Reshaping a minibinder against ApaG

A proline sits on a beta strand of ApaG, a protein from Sinorhizobium fredii, offering its nonpolar ring to any side chain that can lie against it. The site around it mixes strands with loops that carry charged residues. Here we follow a helical minibinder of 76 residues as a script makes substitutions in it.

The target sequence: MYRALTRDIEVTVEPYYLEEQSDPDDSRYVWGYRIVISNHSEIAVRLMTRYWHITDENGQVDEVSGPGVIGEQPLLNPGDTYEYSSGCPLDTPSGVMFGHYSMEAEDGETFNVAIPAFSLDSPGLVRTLN

The starting binder: MSEEFKELRKLLIEILPYADEEQKEFAEKMIELIDKGDENGLFKLIYENLSDFFDLARFAEENGKDTDVMFKIMFQ

Predicted starting complex, target first:
């Protein structure tokens, strides 16, 4: 479980390897990730855009931005949570993702909420440093 | 319908003549959902079949297509 807190907006990420969708013999590695966004602040915010930075194990970088998440721009009132899942295919058995959401407060101010950096790891990838 | 889904539709149409039967069936399902305006259905189809979608992106790249839109749709 990975976590970041920005202005009392909490983002947690749970990545998980999707063995059924992966084929390591063909350099196909797929993860799901579950994200929970919790508004612990006293103001309402709306998720407007997302940004992702994706790095594979060879150092190849992909950057993606777009409106909302899964076709939605959720409004989070104080105390609200929003949960969604998505996936990440890579050509390598590991990688790293991080990013941010752009939020709009009820007064029209916009600010970025961090998405914590998280590792994408596959079965058989074992770090054994003692 | 978002501009990203319009762009995906165009790309899918362009690769249909080169696709095998399984790829063609997958692409046609996506085009149908785009034409219906069923964004939630399209996202669901893609995320339940991410490896097939990624394979299709590689196929499109092999045929000289720009696949940036497919990456944007994959990474939510």
């Amino acid at each position: 479980m990975y976590r970041a807190l920005t202005r009392d907006i909490e983002v947690t990420v749970e990545p998980y390897y999707l063995e059924e969708q992966s084929d390591p013999d063909d350099s196909r590695y797929v993860w799901g990730y579950r994200i929970v966004i919790s508004n612990h602040s006293e103001i309402a915010v709306r998720l407007m855009t997302r940004y992702w930075h994706i790095t594979d194990e060879n150092g190849q970088v992909d950057e993606v931005s777009g409106p909302g998440v899964i076709g939605e721009q959720p409004l989070l009132n104080p105390g609200d949570t929003y949960e969604y899942s998505s996936g990440c295919p890579l050509d390598t058995p590991s990688g790293v993702m991080f990013g941010h959401y752009s939020m709009e407060a009820e007064d029209g101010e916009t600010f970025n909420v961090a998405i914590p950096a998280f590792s994408l790891d596959s079965p058989g990838l074992v770090r054994t440093l003692n | 319908m978002s501009e990203e889904f319009k762009e995906l539709r165009k790309l899918l149409i362009e690769i249909l003549p080169y696709a095998d039967e399984e790829q063609k069936e997958f692409a046609e399902k996506m085009i149908e959902l785009i034409d219906k305006g069923d964004e939630n259905g399209l996202f669901k189809l893609i995320y339940e079949n991410l490896s097939d979608f990624f394979d299709l992106a590689r196929f499109a790249e092999e045929n000289g297509k720009d696949t940036d839109v497919m990456f944007k749709i994959m990474f939510q």

That proline is the target's Pro89, and the binder meets it with Phe54, Met74 and Phe75. The binder's third helix touches the target's Ile70 and Gln21, its fourth faces Gln21, Arg28 and Asp91, and its fifth ends in a short tail that hydrogen bonds to the target's strands.

Every structure and binding outcome here is a computer prediction, and none has been measured. Each design is built from, and compared with, the best one so far, called the working design.

Design 1. Serine 51 goes to alanine, while lysine 72, phenylalanine 75 and glutamine 76 all go to arginine. Ser51 hydrogen bonds to the target's Gln21 backbone, and the others cover its Ile54, Val64, Ile70, Cys88 and Pro89. Against the target, this form is predicted to perform far worse than the working design. The binder cannot be placed reliably, so there are no new contacts to read. Crowding arginines onto a largely nonpolar surface is a plausible cause.

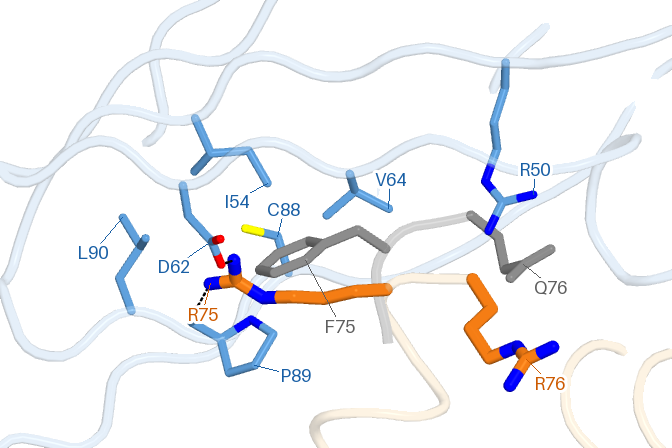
Phenylalanine 75 and glutamine 76 to arginine, with old side chains in gray, new ones in orange and target residues, including Arg50, Val64 and Pro89, in blue. Dashes in these pictures mark polar contacts in a single prediction; only those that persist from model to model count as bonds in the text.

Design 2. Aspartate 55 and phenylalanine 75 both go to asparagine. Asp55, on the fourth helix, forms a salt bridge with the target's Arg28, while Phe75, in the tail, rests on its Ile54, Val64, Cys88 and Pro89. With these substitutions applied, predicted binding is reduced. Asn55 makes no lasting contact, and Asn75 keeps only Val64 and a backbone hydrogen bond to the target's Arg50. Either the lost charge pair or the thinner packing could be responsible.

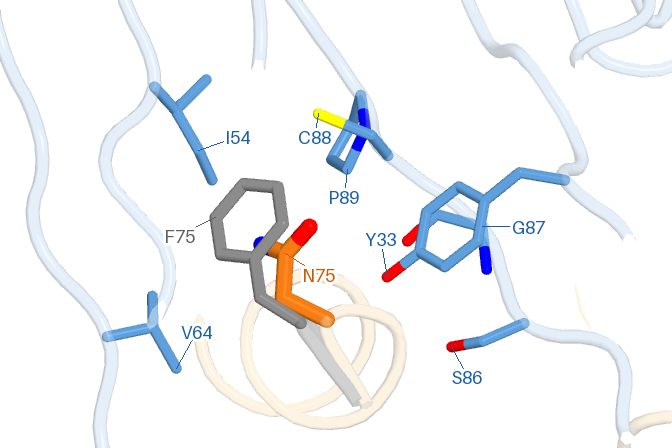
Phenylalanine 75 to asparagine, beside the target's Ile54, Val64 and Pro89.

Design 3. Asparagine 40 goes to valine, leucine 50 to glutamine, serine 51 to leucine and phenylalanine 75 to tyrosine. Asn40 grazes the target's Ile70, Leu50 lies on its Val30 and Gly87, Ser51 bonds to its Gln21, and Phe75 covers the nonpolar patch. In this variant, the modelled interaction is preserved, and the working design stays. Gln50 and Tyr75 keep the old packing and bond to the target's backbone at Cys88 and Pro89, respectively, while Leu51 trades a hydrogen bond for packing. Gains and losses may cancel.

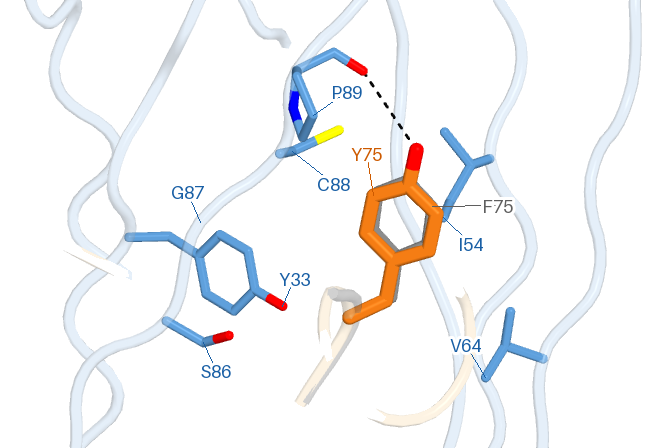
Phenylalanine 75 to tyrosine, among the target's Ile54, Val64, Cys88 and Pro89.

Design 4. Aspartate 55, the partner of the target's Arg28, goes to phenylalanine, and phenylalanine 75, on the nonpolar patch, goes to lysine. Computed binding trails that of the working design. The binder shifts, with Phe55 against the target's Glu20 and Lys75 paired with its Asp62. The new salt bridge apparently cannot repay the loss of the old one and of packing around Pro89.

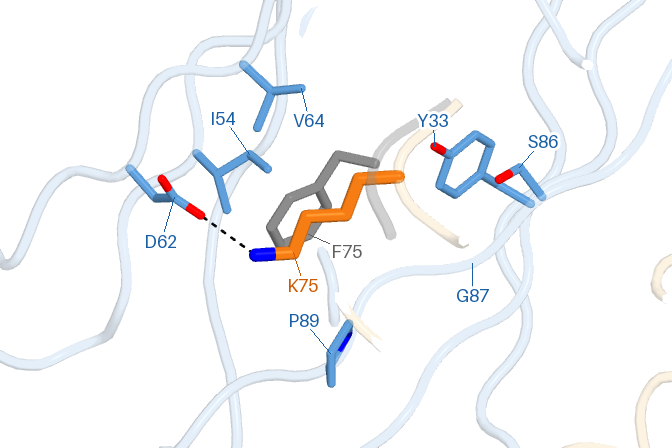
Phenylalanine 75 to lysine, near the target's Asp62, Val64 and Pro89.

Design 5. Phenylalanine 54 goes to leucine, replacing a ring on the fourth helix that touches the target's Arg28, Pro89 and Asp91. The leucine form is predicted to perform on a par with the working design, and is not kept. Leu54 still reaches Arg28 and Pro89, though not Asp91, suggesting that a branched nonpolar side chain can do much of the ring's work.

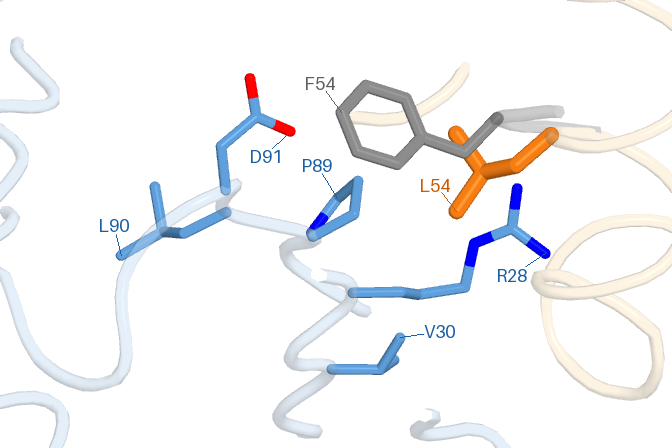
Phenylalanine 54 to leucine, beside the target's Arg28, Pro89 and Asp91.

Design 6. Phenylalanine 43, which leans from the third helix onto the target's Ile70, goes to tyrosine, as does phenylalanine 75 on the nonpolar patch. With both applied, binding is expected to be maintained, so the starting binder remains the working design. Tyr43 also touches the target's Gly71, and Tyr75 packs as before. Neither hydroxyl finds a partner on the target here, which may be why little changes.

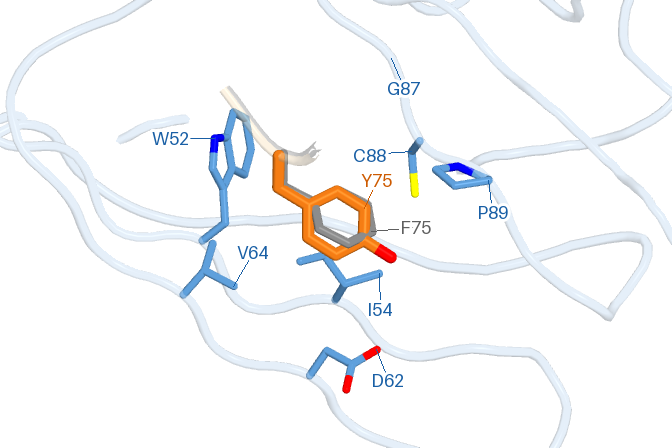
Phenylalanine 75 to tyrosine, with the target's Trp52, Ile54, Val64 and Pro89.

Design 7. On the fourth helix, serine 51 goes to glycine and alanine 57 to valine. Ser51 bonds to the target's Gln21 backbone, and Ala57 has no regular contact. In this variant, the predicted interaction is strengthened, and it becomes the working design. Gly51 makes backbone hydrogen bonds to the target's Gln21 and Arg28, and the binder's Asp52 gains a salt bridge to that arginine. Removing a side chain may let the helix settle closer, although Val57 could contribute indirectly.

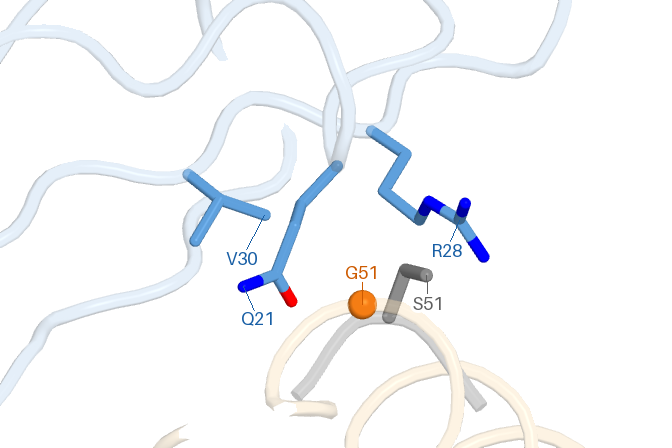
Serine 51 to glycine, facing the target's Gln21, Arg28 and Val30.

Design 8. Phenylalanine 54, now lying against the target's Pro89, Leu90 and Asp91, goes to methionine. Modelled binding falls behind that of the working design. Met54 retains only Pro89, and the binder's Gly51 loses its backbone bonds. A flexible, unbranched chain perhaps braces this helix less well than a ring or a leucine.

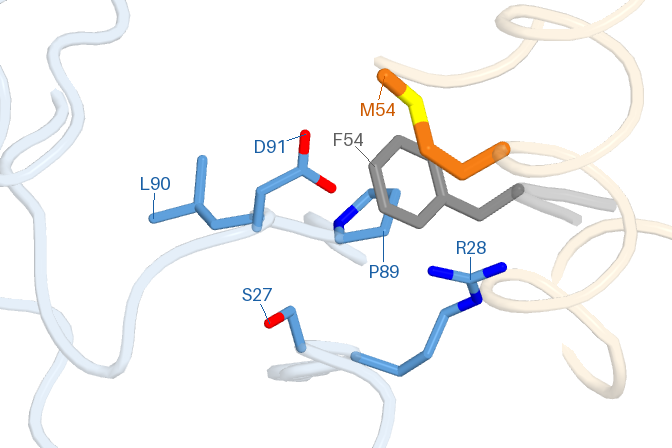
Phenylalanine 54 to methionine, near the target's Pro89, Leu90 and Asp91.

Design 9. Phenylalanine 54, on the same stretch of target, goes to tyrosine. Against the target, this form is predicted to perform far better than the working design, and replaces it. Tyr54 lies against the target's Arg28, Pro89 and Asp91, and hydrogen bonds to Asp91. As the only substitution, it earns the credit, even though the binder's Gly51 and Asp52 lose their bonds to Arg28. Tyrosine likely suits this spot by offering a ring to the proline and a hydroxyl to the carboxylate.

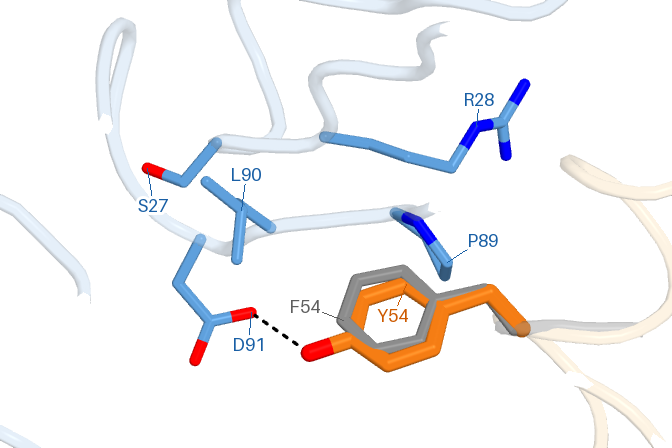
Phenylalanine 54 to tyrosine, with the target's Arg28, Pro89 and Asp91.

Design 10. Leucine 50 goes to isoleucine and lysine 72 to glutamate. Leu50 touches the target's Val30 and Gly87 through Pro89, and Lys72 rests on its Val64. With these applied, computed binding is slightly reduced. Ile50 misses Cys88 and the new glutamate leaves Val64, though both keep their backbone bonds. Either small loss of packing could explain the dip.

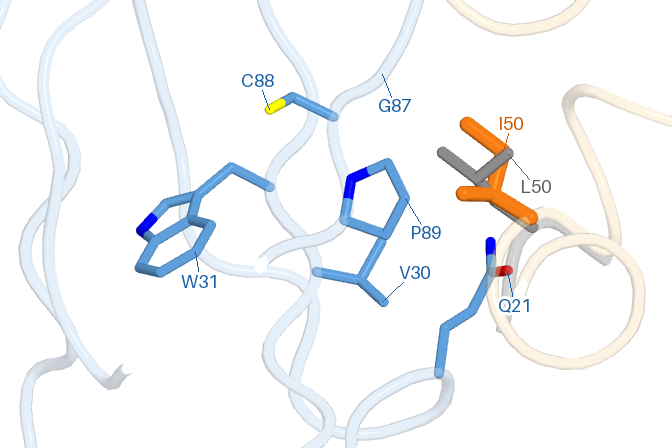
Leucine 50 to isoleucine, beside the target's Val30, Gly87, Cys88 and Pro89.

Design 11. Phenylalanine 43 goes to tyrosine, tyrosine 47 to phenylalanine, and both phenylalanine 75 and glutamine 76 to asparagine. Phe43 covers the target's Ile70 and Gly71, Tyr47 bonds to its Tyr16, Phe75 occupies the nonpolar patch, and Gln76 bonds to its Trp52, Ile70, Tyr84 and Ser86. Predicted binding slightly surpasses that of the working design, and all four substitutions carry forward. Asn75 bonds to the target's Gly87 backbone, and Asn76 adds a backbone bond to its Tyr33. These may just outweigh the lost packing and Tyr16 bond. Asn75 also appears in design 2, so its value may depend on its company.

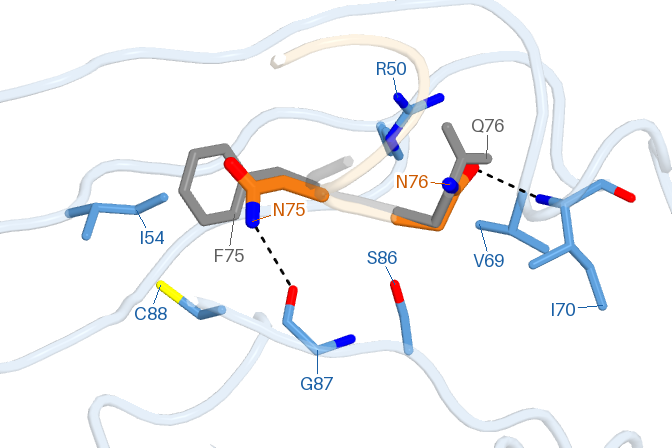
Phenylalanine 75 and glutamine 76 to asparagine, among the target's Arg50, Ile70, Ser86 and Gly87.

Design 12. Phenylalanine 47 goes to serine, asparagine 49 to tyrosine, leucine 50 to asparagine and methionine 74 to phenylalanine. Phe47 rests on the target's Ser86, Asn49 brushes its Gln21, Leu50 covers its Val30 and Gly87, and Met74 meets its Pro89. In this variant, the modelled interaction is greatly weakened. The binder moves: Ser47 lands on the target's Ile70, Phe74 lies on Ser86 and Gly87, and Tyr49 and Asn50 hold nothing consistently. Losing nonpolar bulk at 47 and 50 may unseat the helices.

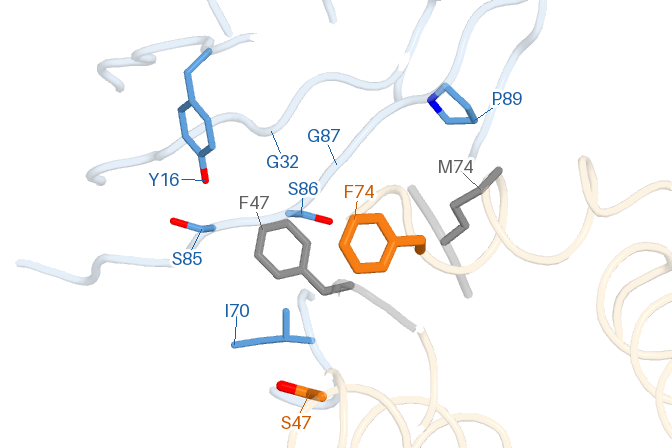
Methionine 74 to phenylalanine and phenylalanine 47 to serine, near the target's Ile70, Ser86, Gly87 and Pro89.

Design 13. Leucine 45 goes to tyrosine, glycine 51 to alanine, and both lysine 72 and asparagine 76 to arginine. Leu45 has no stable contact, Gly51 and Lys72 make backbone bonds to the target's Gln21 and Arg50, respectively, and Asn76 ties into its strands. This form is predicted to perform far worse than the working design. Ala51 loses its bond, Arg76 gives up those to the target's Tyr33, Trp52, Ile70 and Tyr84, and the binder's Tyr54 no longer bonds to Asp91. Arginine may be too long for the tail's niche, but its effect is not isolated.

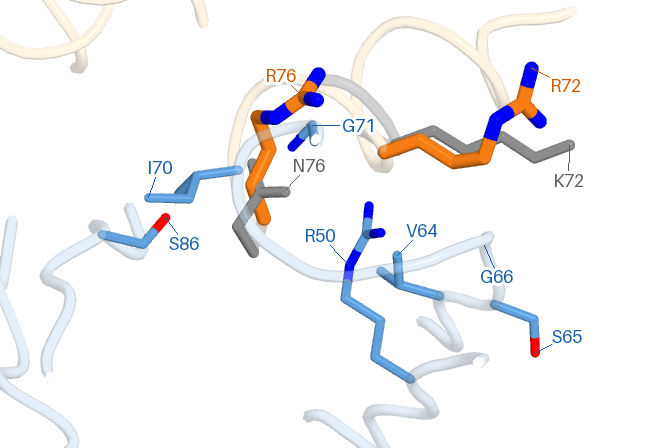
Asparagine 76 and lysine 72 to arginine, with the target's Arg50, Val64, Ile70 and Ser86.

Design 14. Glycine 51 returns to serine and tyrosine 54 to phenylalanine, replacing residues bonded to the target's Gln21 and Asp91. With both applied, expected binding is sharply reduced. The binder shifts, Phe54 moves onto the target's Gln21 and Val30, and Ser51 only skims Gln21. Together with designs 7 and 9, this suggests that the original pair of substitutions helps position the fourth helix.

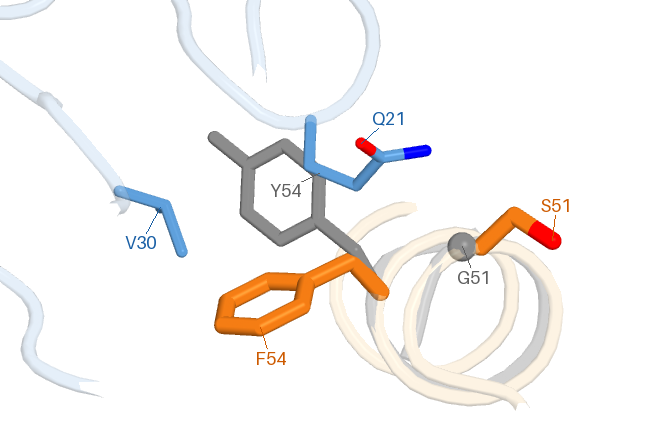
Tyrosine 54 to phenylalanine and glycine 51 to serine, near the target's Gln21 and Val30, with the old binder overlaid on the new pose.

Design 15. Lysine 6, on the first helix and without a persistent target contact, goes to arginine. In this variant, the predicted interaction is preserved, and the working design stays. Arg6 does not engage the target either, so an exchange of like charges here probably matters little.

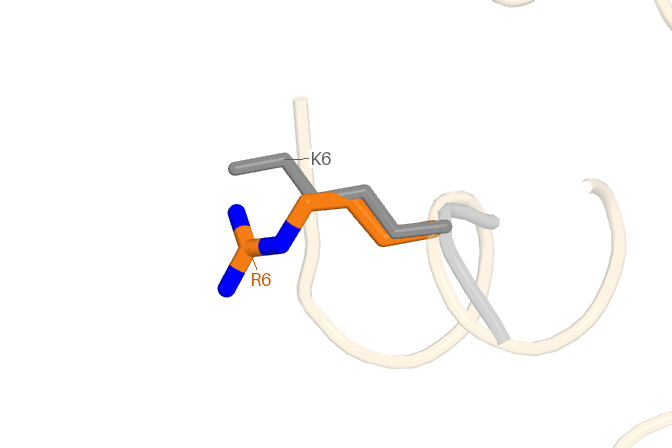
Lysine 6 to arginine, with no target residue near enough to show.

Design 16. Tyrosine 43 goes to phenylalanine, phenylalanine 47 to glutamine, asparagine 49 to leucine and asparagine 75 to tryptophan. In order, the old residues touch the target's Ile70, rest on its Ser86, graze its Gln21 and bond to its Gly87. Computed binding trails far behind that of the working design. Gln47 bonds to Ser86 and Gly87, and Trp75 spreads over the nonpolar patch, so the new contacts do not explain the drop. The cost may lie elsewhere, as the binder's Arg58 loses salt bridges to the target's Asp26 and Asp91.

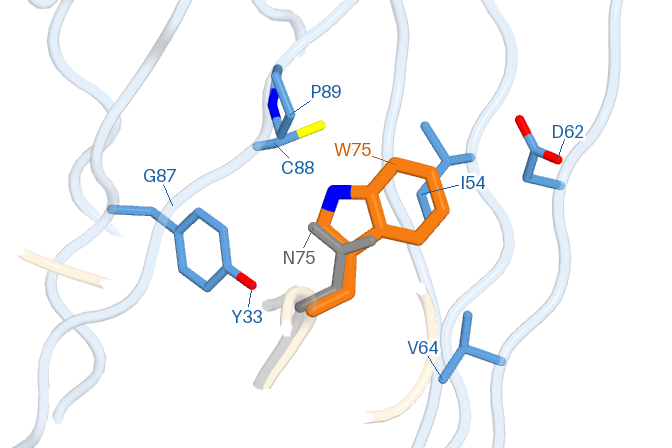
Asparagine 75 to tryptophan, among the target's Ile54, Asp62, Val64 and Pro89.

The best overall is design 11, predicted to bind far better than the start. It carries Tyr43, Phe47, Gly51, Tyr54, Val57, Asn75 and Asn76.

Its sequence: MSEEFKELRKLLIEILPYADEEQKEFAEKMIELIDKGDENGLYKLIFENLGDFYDLVRFAEENGKDTDVMFKIMNN

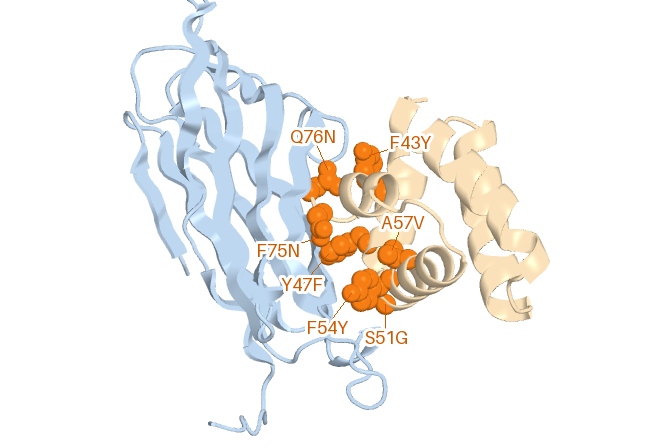
The whole final complex, with the target pale blue, the binder pale orange and side chains that differ from the start as orange spheres.

What does ApaG want from a binder? The predictions most clearly favor tyrosine at binder position 54, lying on the target's Pro89 and bonding to its Asp91. They also favor glycine at 51, close against the target's Gln21, though it arrives together with valine at 57. Around these, the favored designs keep aromatic rings at 43 and 47 for the target's Ile70 and Ser86, leucine at 50 for its Val30, and methionine at 74 for its Pro89. Aspartate at 55 and arginine at 58 match opposite charges on the target's loops. In the tail, the predictions lean toward small amides at 75 and 76 that hydrogen bond to the strands, although phenylalanine and tyrosine also serve at 75.

The predictions disfavor methionine at 54. Less certainly, because these substitutions come in groups, they argue against positive charges at 75 or 76, tryptophan at 75, giving up the ring at 47 and removing the aspartate at 55.